The target is a muconolactone isomerase domain-containing protein from Mesorhizobium.

Target sequence: MQFFALLTRNTEKFTDADFAPLLPGEAEQRRTLYAEGAVRQVWNRGDIPGSGMMFEARSDADVRGHLATLPLIKAGMMDISAIVPLNPYPGFGPKR

Starting nanobody, numbered sequentially along the chain: EVQLVESGGGVVQPGGSLRLSCAASGFSISSYPLYWYRQAAGIERELIASINPDGKNEYVDSVKGRFTISRDNSENTMYLQMNSLRAEDTGLYYCAALQVVNGRQSLGKKYWGQGTLVTVSS

This is the structural model for those sequences.
Amino acid sequence: MQFFALLTRNTEKFTDADFAPLLPGEAEQRRTLYAEGAVRQVWNRGDIPGSGMMFEARSDADVRGHLATLPLIKAGMMDISAIVPLNPYPGFGPKR
Amino acid sequence: EVQLVESGGGVVQPGGSLRLSCAASGFSISSYPLYWYRQAAGIERELIASINPDGKNEYVDSVKGRFTISRDNSENTMYLQMNSLRAEDTGLYYCAALQVVNGRQSLGKKYWGQGTLVTVSS
């Protein structure tokens, strides 16, 4: 199943200096999740500091398990704002 | 009435070890993310280690492999075991906790201890 996770950085409680040393490890762990096939796509948010992530997972709990491996999540520096299960859009199917 | 009180700081030679404690009151340490920060003279306080409610932890590269964050829920106390201490580890060490509200860390308040001094010198 596919899930979209919306993440928000906790910029009210943590400074740029707090984030900076964790960012290389965050990128490395995101690469690991991508290489494993758990994450299919990652975006930076255009509205507020944070990420969008597309997961291939069995359940909400599986997605939360993957997110819990991220350094920023572990450090309390990022919130899970939403996890939304997605189904295929049928409207692109053949017309007859 | 949330309070955090650090202890265990002192003077130690390079290569030595210290264990810092952060005693909490007014909340259960198992419920919130917890942090160790340090501040050397004349520079910003820096995050060095964190532990989340499920016991997973994170370290900055400069202390990874030398420092270990842990907690004892029965004593409501967080610890920082510091091994292989170096002169650059000298500074004030603070513990902090982030109150979590409705599963969202950004809605909570961040609490700080008073700091405990670690001096690494020969």

All structures and binding outcomes here are computed, not measured.

Problem: Does the Y35T variant weaken or strengthen the association of the binder with the target?

Solution: It is predicted to weaken it relative to the starting nanobody, which remains the template, the best design so far. Y35, in CDR1, rests against target F14 and hydrogen-bonds to the backbone of target A75. Threonine is probably too short for either role, and the variant has no reliable bound structure.

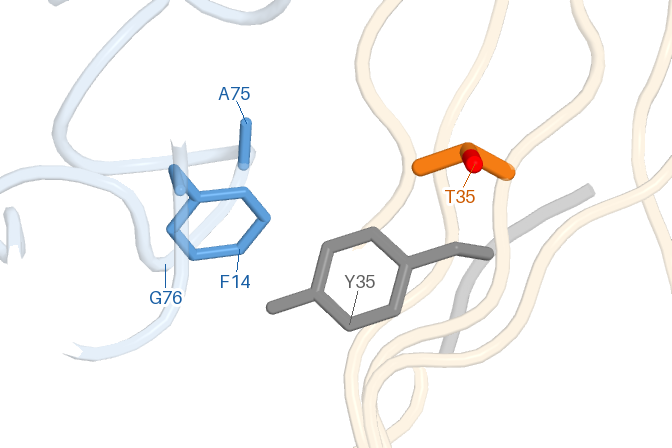
Y35T beside target F14, A75 and G76, with the old side chain gray, the new one orange and target residues blue. Throughout, dashed lines are the polar contacts of just the one model drawn; the text follows the consensus of the predictions, so the two can differ.

Problem: Would P33V be a gain or a loss for binding to the target?

Solution: A predicted loss. P33, in CDR1, makes no consistent contact with the target, and the valine variant cannot be placed with confidence, so the contacts do not explain the result.

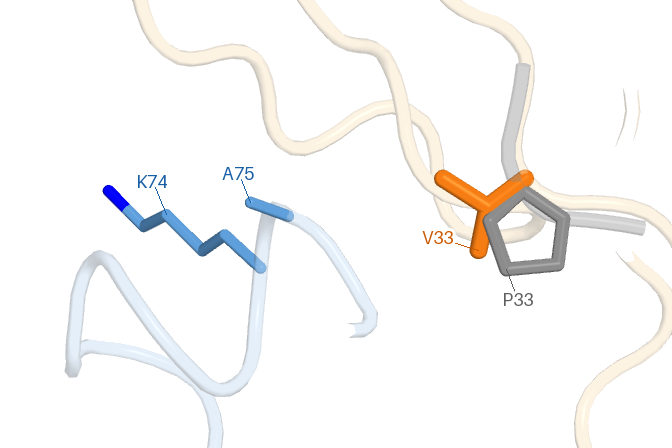
P33V overlaid on the template's pose, near target K74 and A75.

Problem: What is the expected affinity change for the Y35K variant?

Solution: A decrease is expected, and the binding mode becomes uncertain. Lysine is long, but its flexible, charged chain is probably a poor substitute for a ring that lies against target F14 and presents a hydroxyl to target A75.

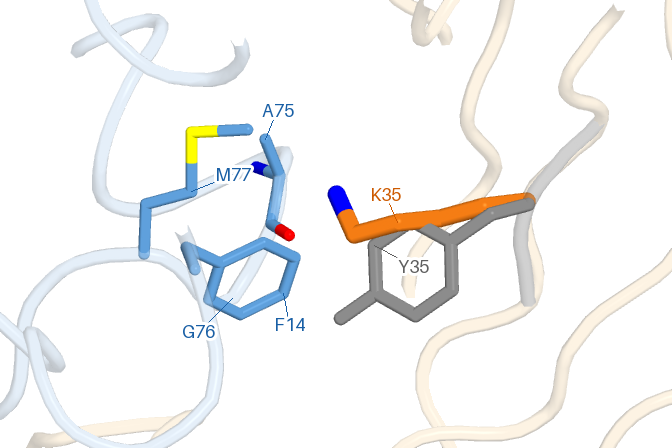
Y35K overlaid on the template's pose, near target F14, A75 and M77.

Problem: Is the L98Y variant worth synthesizing if the goal is tighter binding?

Solution: No, it is predicted to bind worse. L98, in CDR3, nestles against target K13 and F14. No dependable complex emerges with tyrosine, whose larger ring may crowd this spot.

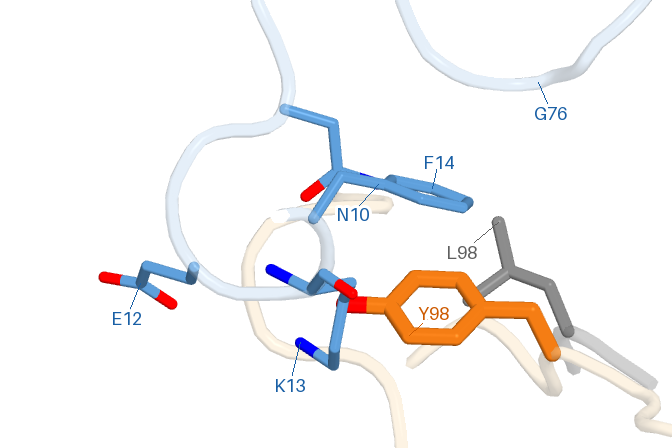
L98Y overlaid on the template's pose, near target N10, K13 and F14.

Problem: If you tried G108Q in the binder, what outcome for binding would you anticipate?

Solution: A decline is predicted. G108, in CDR3, hydrogen-bonds to target K13 through its backbone. Adding a side chain may obstruct that close approach or alter the loop's shape, though the variant's placement is too uncertain to tell.

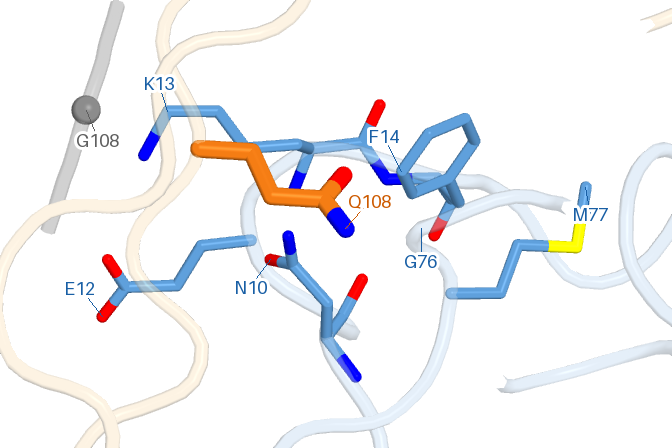
G108Q overlaid on the template's pose, near target N10, K13 and F14.

Problem: Does Q105T weaken or strengthen the association with the target?

Solution: It strengthens the predicted association greatly. Q105, in CDR3, only grazes target N10, G76 and D79. T105 hydrogen-bonds to target N10 and D79 through both backbone and side chain, and it sits against target G76 and bonds to its backbone. Binder K56 also gains contact with target K74. A hydroxyl close to the main chain seems to fit this polar site better than a long amide. Q105T joins the template.

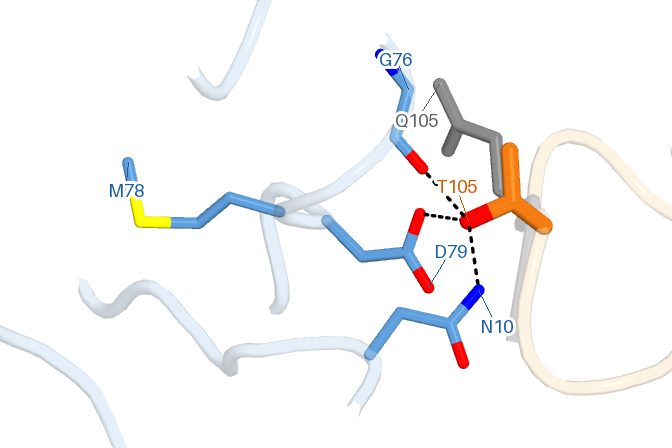
Q105T among target N10, G76, M78 and D79.

Problem: Would E58A be a gain or a loss for binding?

Solution: A computed loss. E58, in CDR2, lies against target P71 and K74 and forms a salt bridge with that lysine. Alanine lacks the charge and reach, and only brushes this helix. Binder T105 also loses its packing against target G76.

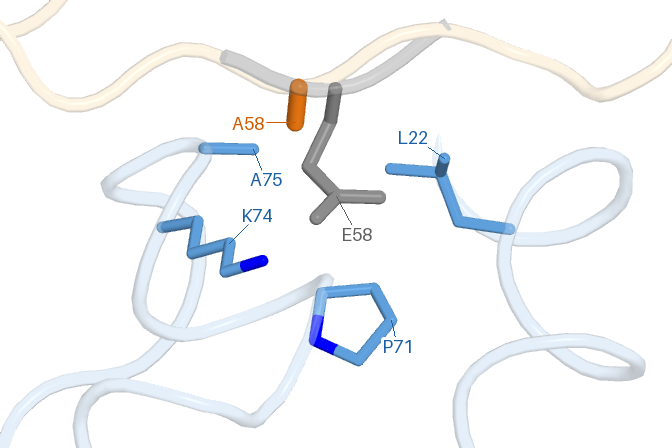
E58A beside target P71, K74 and A75.

Problem: What affinity change is expected for Y35N?

Solution: A predicted decrease. Asparagine hardly reaches target F14 and A75, and the hydrogen bond to the latter disappears. Binder T105 also loses its backbone bond to target N10 and its packing against target G76. New contacts from binder P33 to target G76 and from binder K56 to target A68 apparently do not compensate.

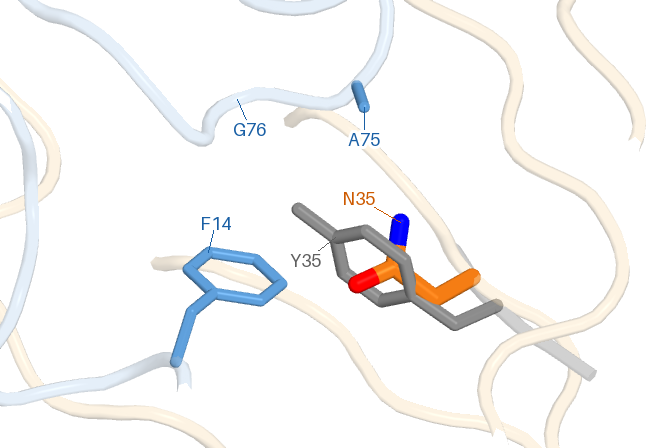
Y35N beside target F14, A75 and G76.

Problem: Is N57A worth synthesizing for tighter binding?

Solution: Yes, likely worth it, as predicted binding improves. N57, in CDR2, only skims target K74, alanine makes no lasting contact, and binder K56 loses its contact with that same lysine. These changes do not account for the gain. The template now carries N57A+Q105T.

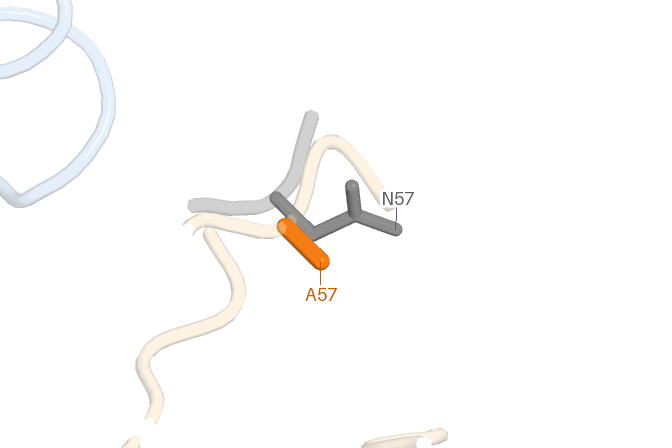
N57A, with no target residue close enough to be drawn.

Problem: If you tried K110W, what outcome would you anticipate?

Solution: A steep decline in predicted binding. K110, in CDR3, lies along target K13 and hydrogen-bonds to its backbone. Bulky, rigid tryptophan probably cannot reproduce that arrangement, and the variant finds no convincing position on the target.

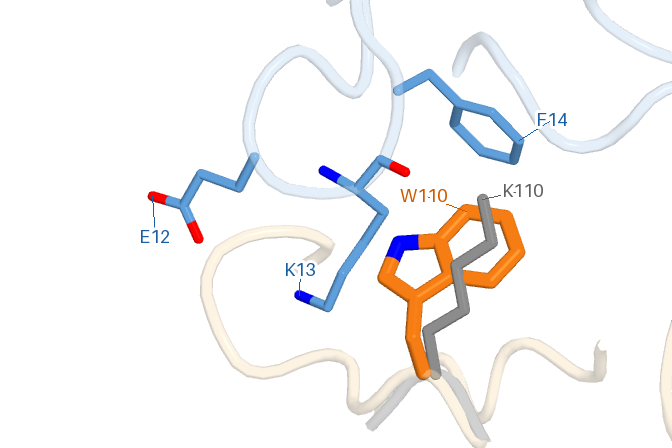
K110W overlaid on the template's pose, near target E12, K13 and F14.

Problem: Does S106Y weaken or strengthen the association?

Solution: It is predicted to weaken it severely. In the template, S106 of CDR3 makes backbone hydrogen bonds to target K13 and D79, and its hydroxyl also bonds to that aspartate. Tyrosine carries its hydroxyl much farther out, on a ring that may not fit. No trustworthy complex results.

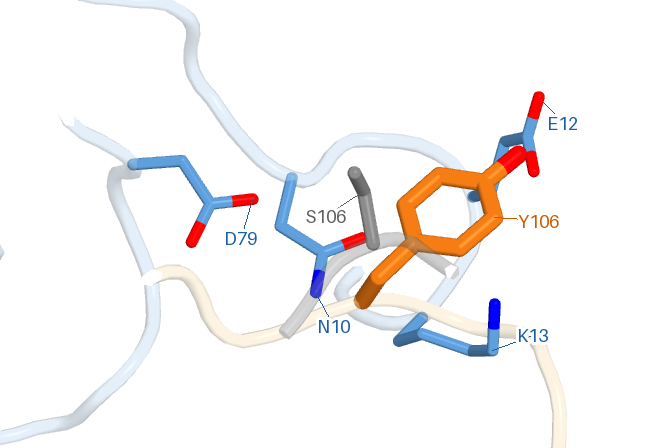
S106Y overlaid on the template's pose, near target N10, K13 and D79.

Problem: Would T105K be a gain or a loss for binding?

Solution: A large predicted loss, with no well-defined binding mode. Lysine might seem a natural partner for target D79, but it probably overshoots the site where threonine bonds to target N10, G76 and D79. The poorer showing of glutamine here fits the same reading.

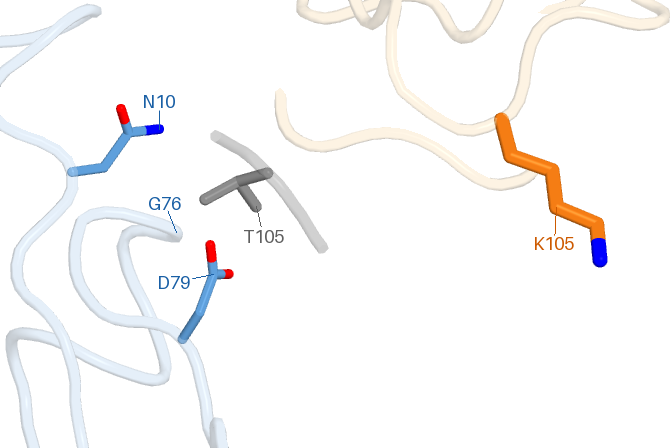
T105K overlaid on the template's pose, near target N10, G76 and D79.

Problem: What is the expected affinity change for K110D?

Solution: A large decrease is expected, and the complex is uncertain. Aspartate could in principle attract target K13, but it is short and cannot donate a hydrogen bond to that residue's backbone. Together with K110W, this suggests a need for a long, flexible donor.

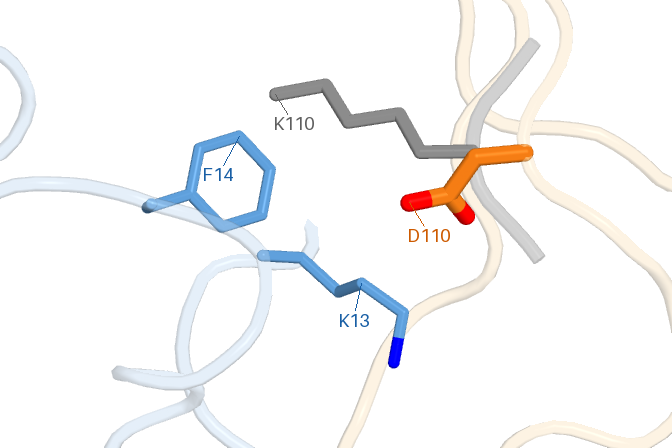
K110D overlaid on the template's pose, near target K13 and F14.

Problem: On the N57A+Q105T template, is P33V worth synthesizing for tighter binding?

Solution: Yes, here it is predicted to bind better. Where proline has no stable contact, valine lightly touches target K74, A75 and G76. Binder K56 regains contact with target K74, while framework residue Y37 loses a hydrogen bond to target D18. The same mutation is unfavorable in the starting nanobody, so its benefit may depend on a better anchored CDR3, although N57A could also matter. The template becomes P33V+N57A+Q105T.

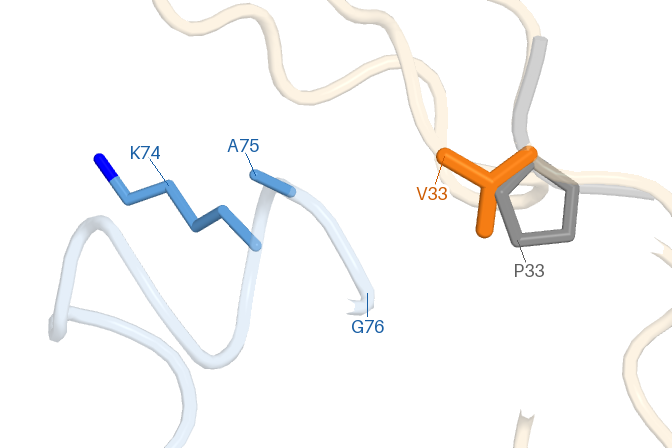
P33V beside target K74, A75 and G76.

Problem: If you tried Y35M, what would you anticipate for binding?

Solution: A sharp predicted decline. Methionine still meets target F14 but gives up both packing and hydrogen bonding with target A75. Elsewhere, binder Y37 recovers its bond to target D18, and binder E58 trades packing against target K74 for target L22. Hydrophobic contact alone seems insufficient at position 35.

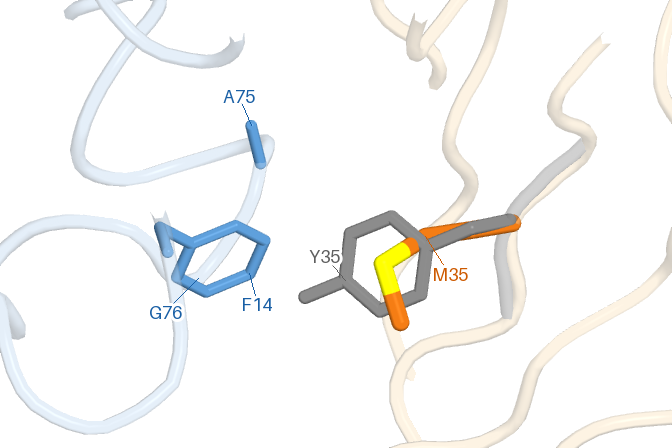
Y35M beside target F14, A75 and G76.

Problem: Does R104L weaken or strengthen the association?

Solution: It greatly weakens the modelled association. R104, in CDR3, leans on target D79 and hydrogen-bonds to the backbone of target S81. Leucine keeps no regular contact with the target, probably because it lacks the length and polar tip to engage this strand.

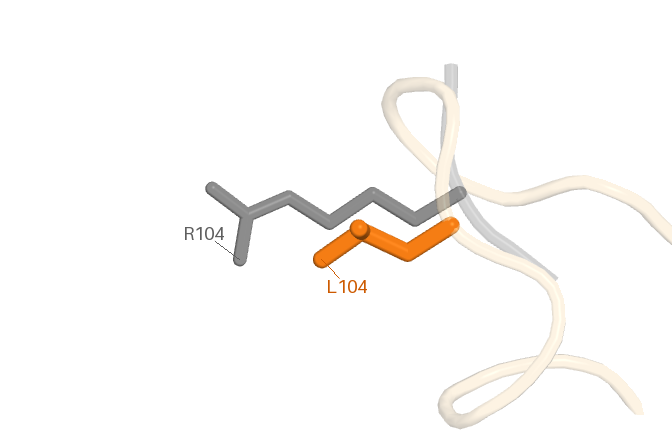
R104L with the template overlaid on the variant's pose and no target residue close enough to be drawn.

Problem: Would S106L be a gain or a loss for binding?

Solution: A large computed loss, and the binder cannot be positioned reliably. Leucine removes the hydroxyl that bonds to target D79 and adds bulk where the backbone approaches target K13. As with tyrosine, the likely lesson is that this site suits a small polar residue.

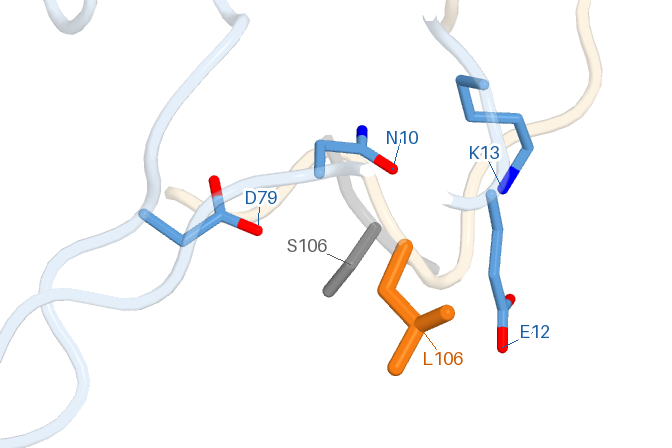
S106L overlaid on the template's pose, near target N10, K13 and D79.

Problem: What affinity change is expected for K56D?

Solution: A predicted increase. Both the old and the new CDR2 residue rest against target K74, and no salt bridge appears. Replacing a positive charge with a negative one beside that lysine plausibly relieves repulsion. K56D is carried into the template.

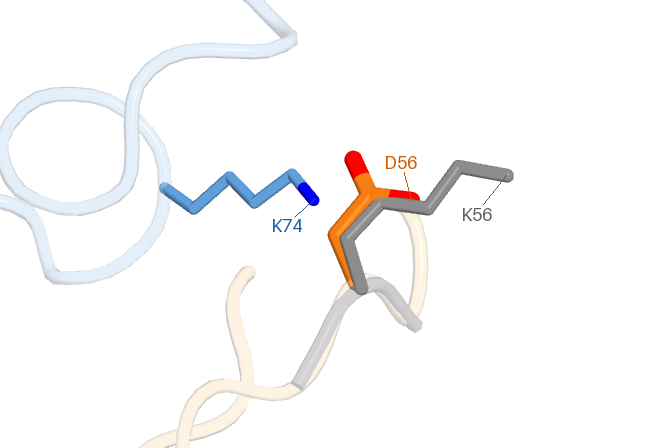
K56D beside target K74.

Problem: Is E58Y worth synthesizing for tighter binding?

Solution: No, it is expected to bind worse. Tyrosine settles against target L22, giving up the packing against target P71 and K74 and the salt bridge. Since alanine also falls short, the negative charge probably matters more here than bulk.

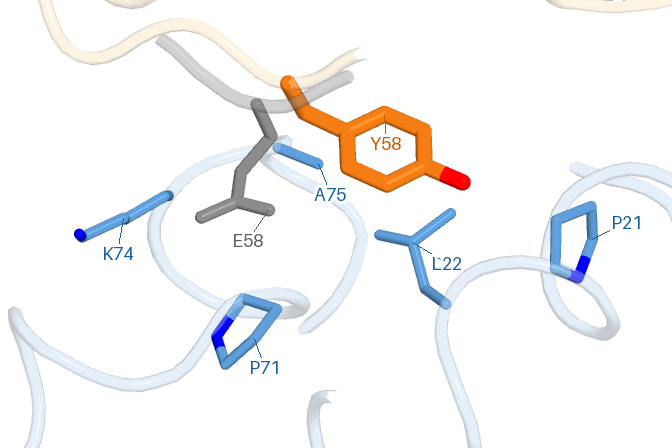
E58Y among target L22, P71, K74 and A75.

The best design overall is P33V+K56D+N57A+Q105T. It has a confidently modelled interface and is predicted to bind far better than the starting nanobody.

Final sequence: EVQLVESGGGVVQPGGSLRLSCAASGFSISSYVLYWYRQAAGIERELIASINPDGDAEYVDSVKGRFTISRDNSENTMYLQMNSLRAEDTGLYYCAALQVVNGRTSLGKKYWGQGTLVTVSS

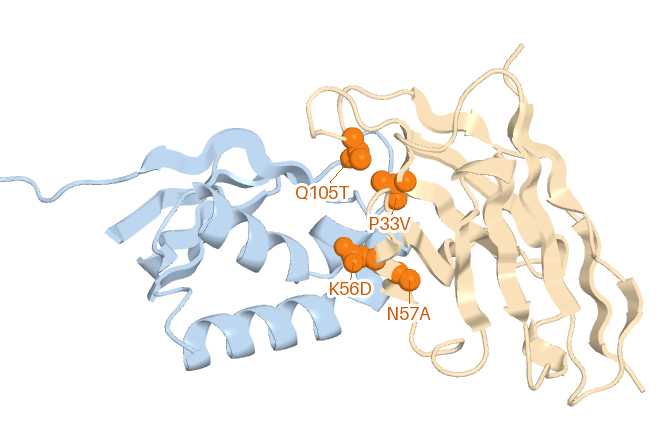
The final complex, with the target pale blue, the binder pale orange and the side chains that differ from the start as orange spheres.

Against this target, the predictions favor a CDR3 that hydrogen-bonds closely to the loop bearing target N10 and K13 and the strand bearing target D79 and S81. In the binder, that means small hydroxyl residues at T105 and S106, glycine at 108, long positively charged donors at R104 and K110, and leucine rather than tyrosine at 98.

In CDR1, they favor Y35, whose ring and hydroxyl engage target F14 and A75 together. In CDR2, they favor acidic D56 and E58 beside target K74. Binder A57 helps for no clear reason, and V33 helps in the N57A+Q105T background but not in the starting one. The changes to avoid are bulk at binder positions 105, 106 and 108, loss of the long donors at 104 and 110, removal of the charge at 58, and replacement of Y35 by a residue that can do only part of its job.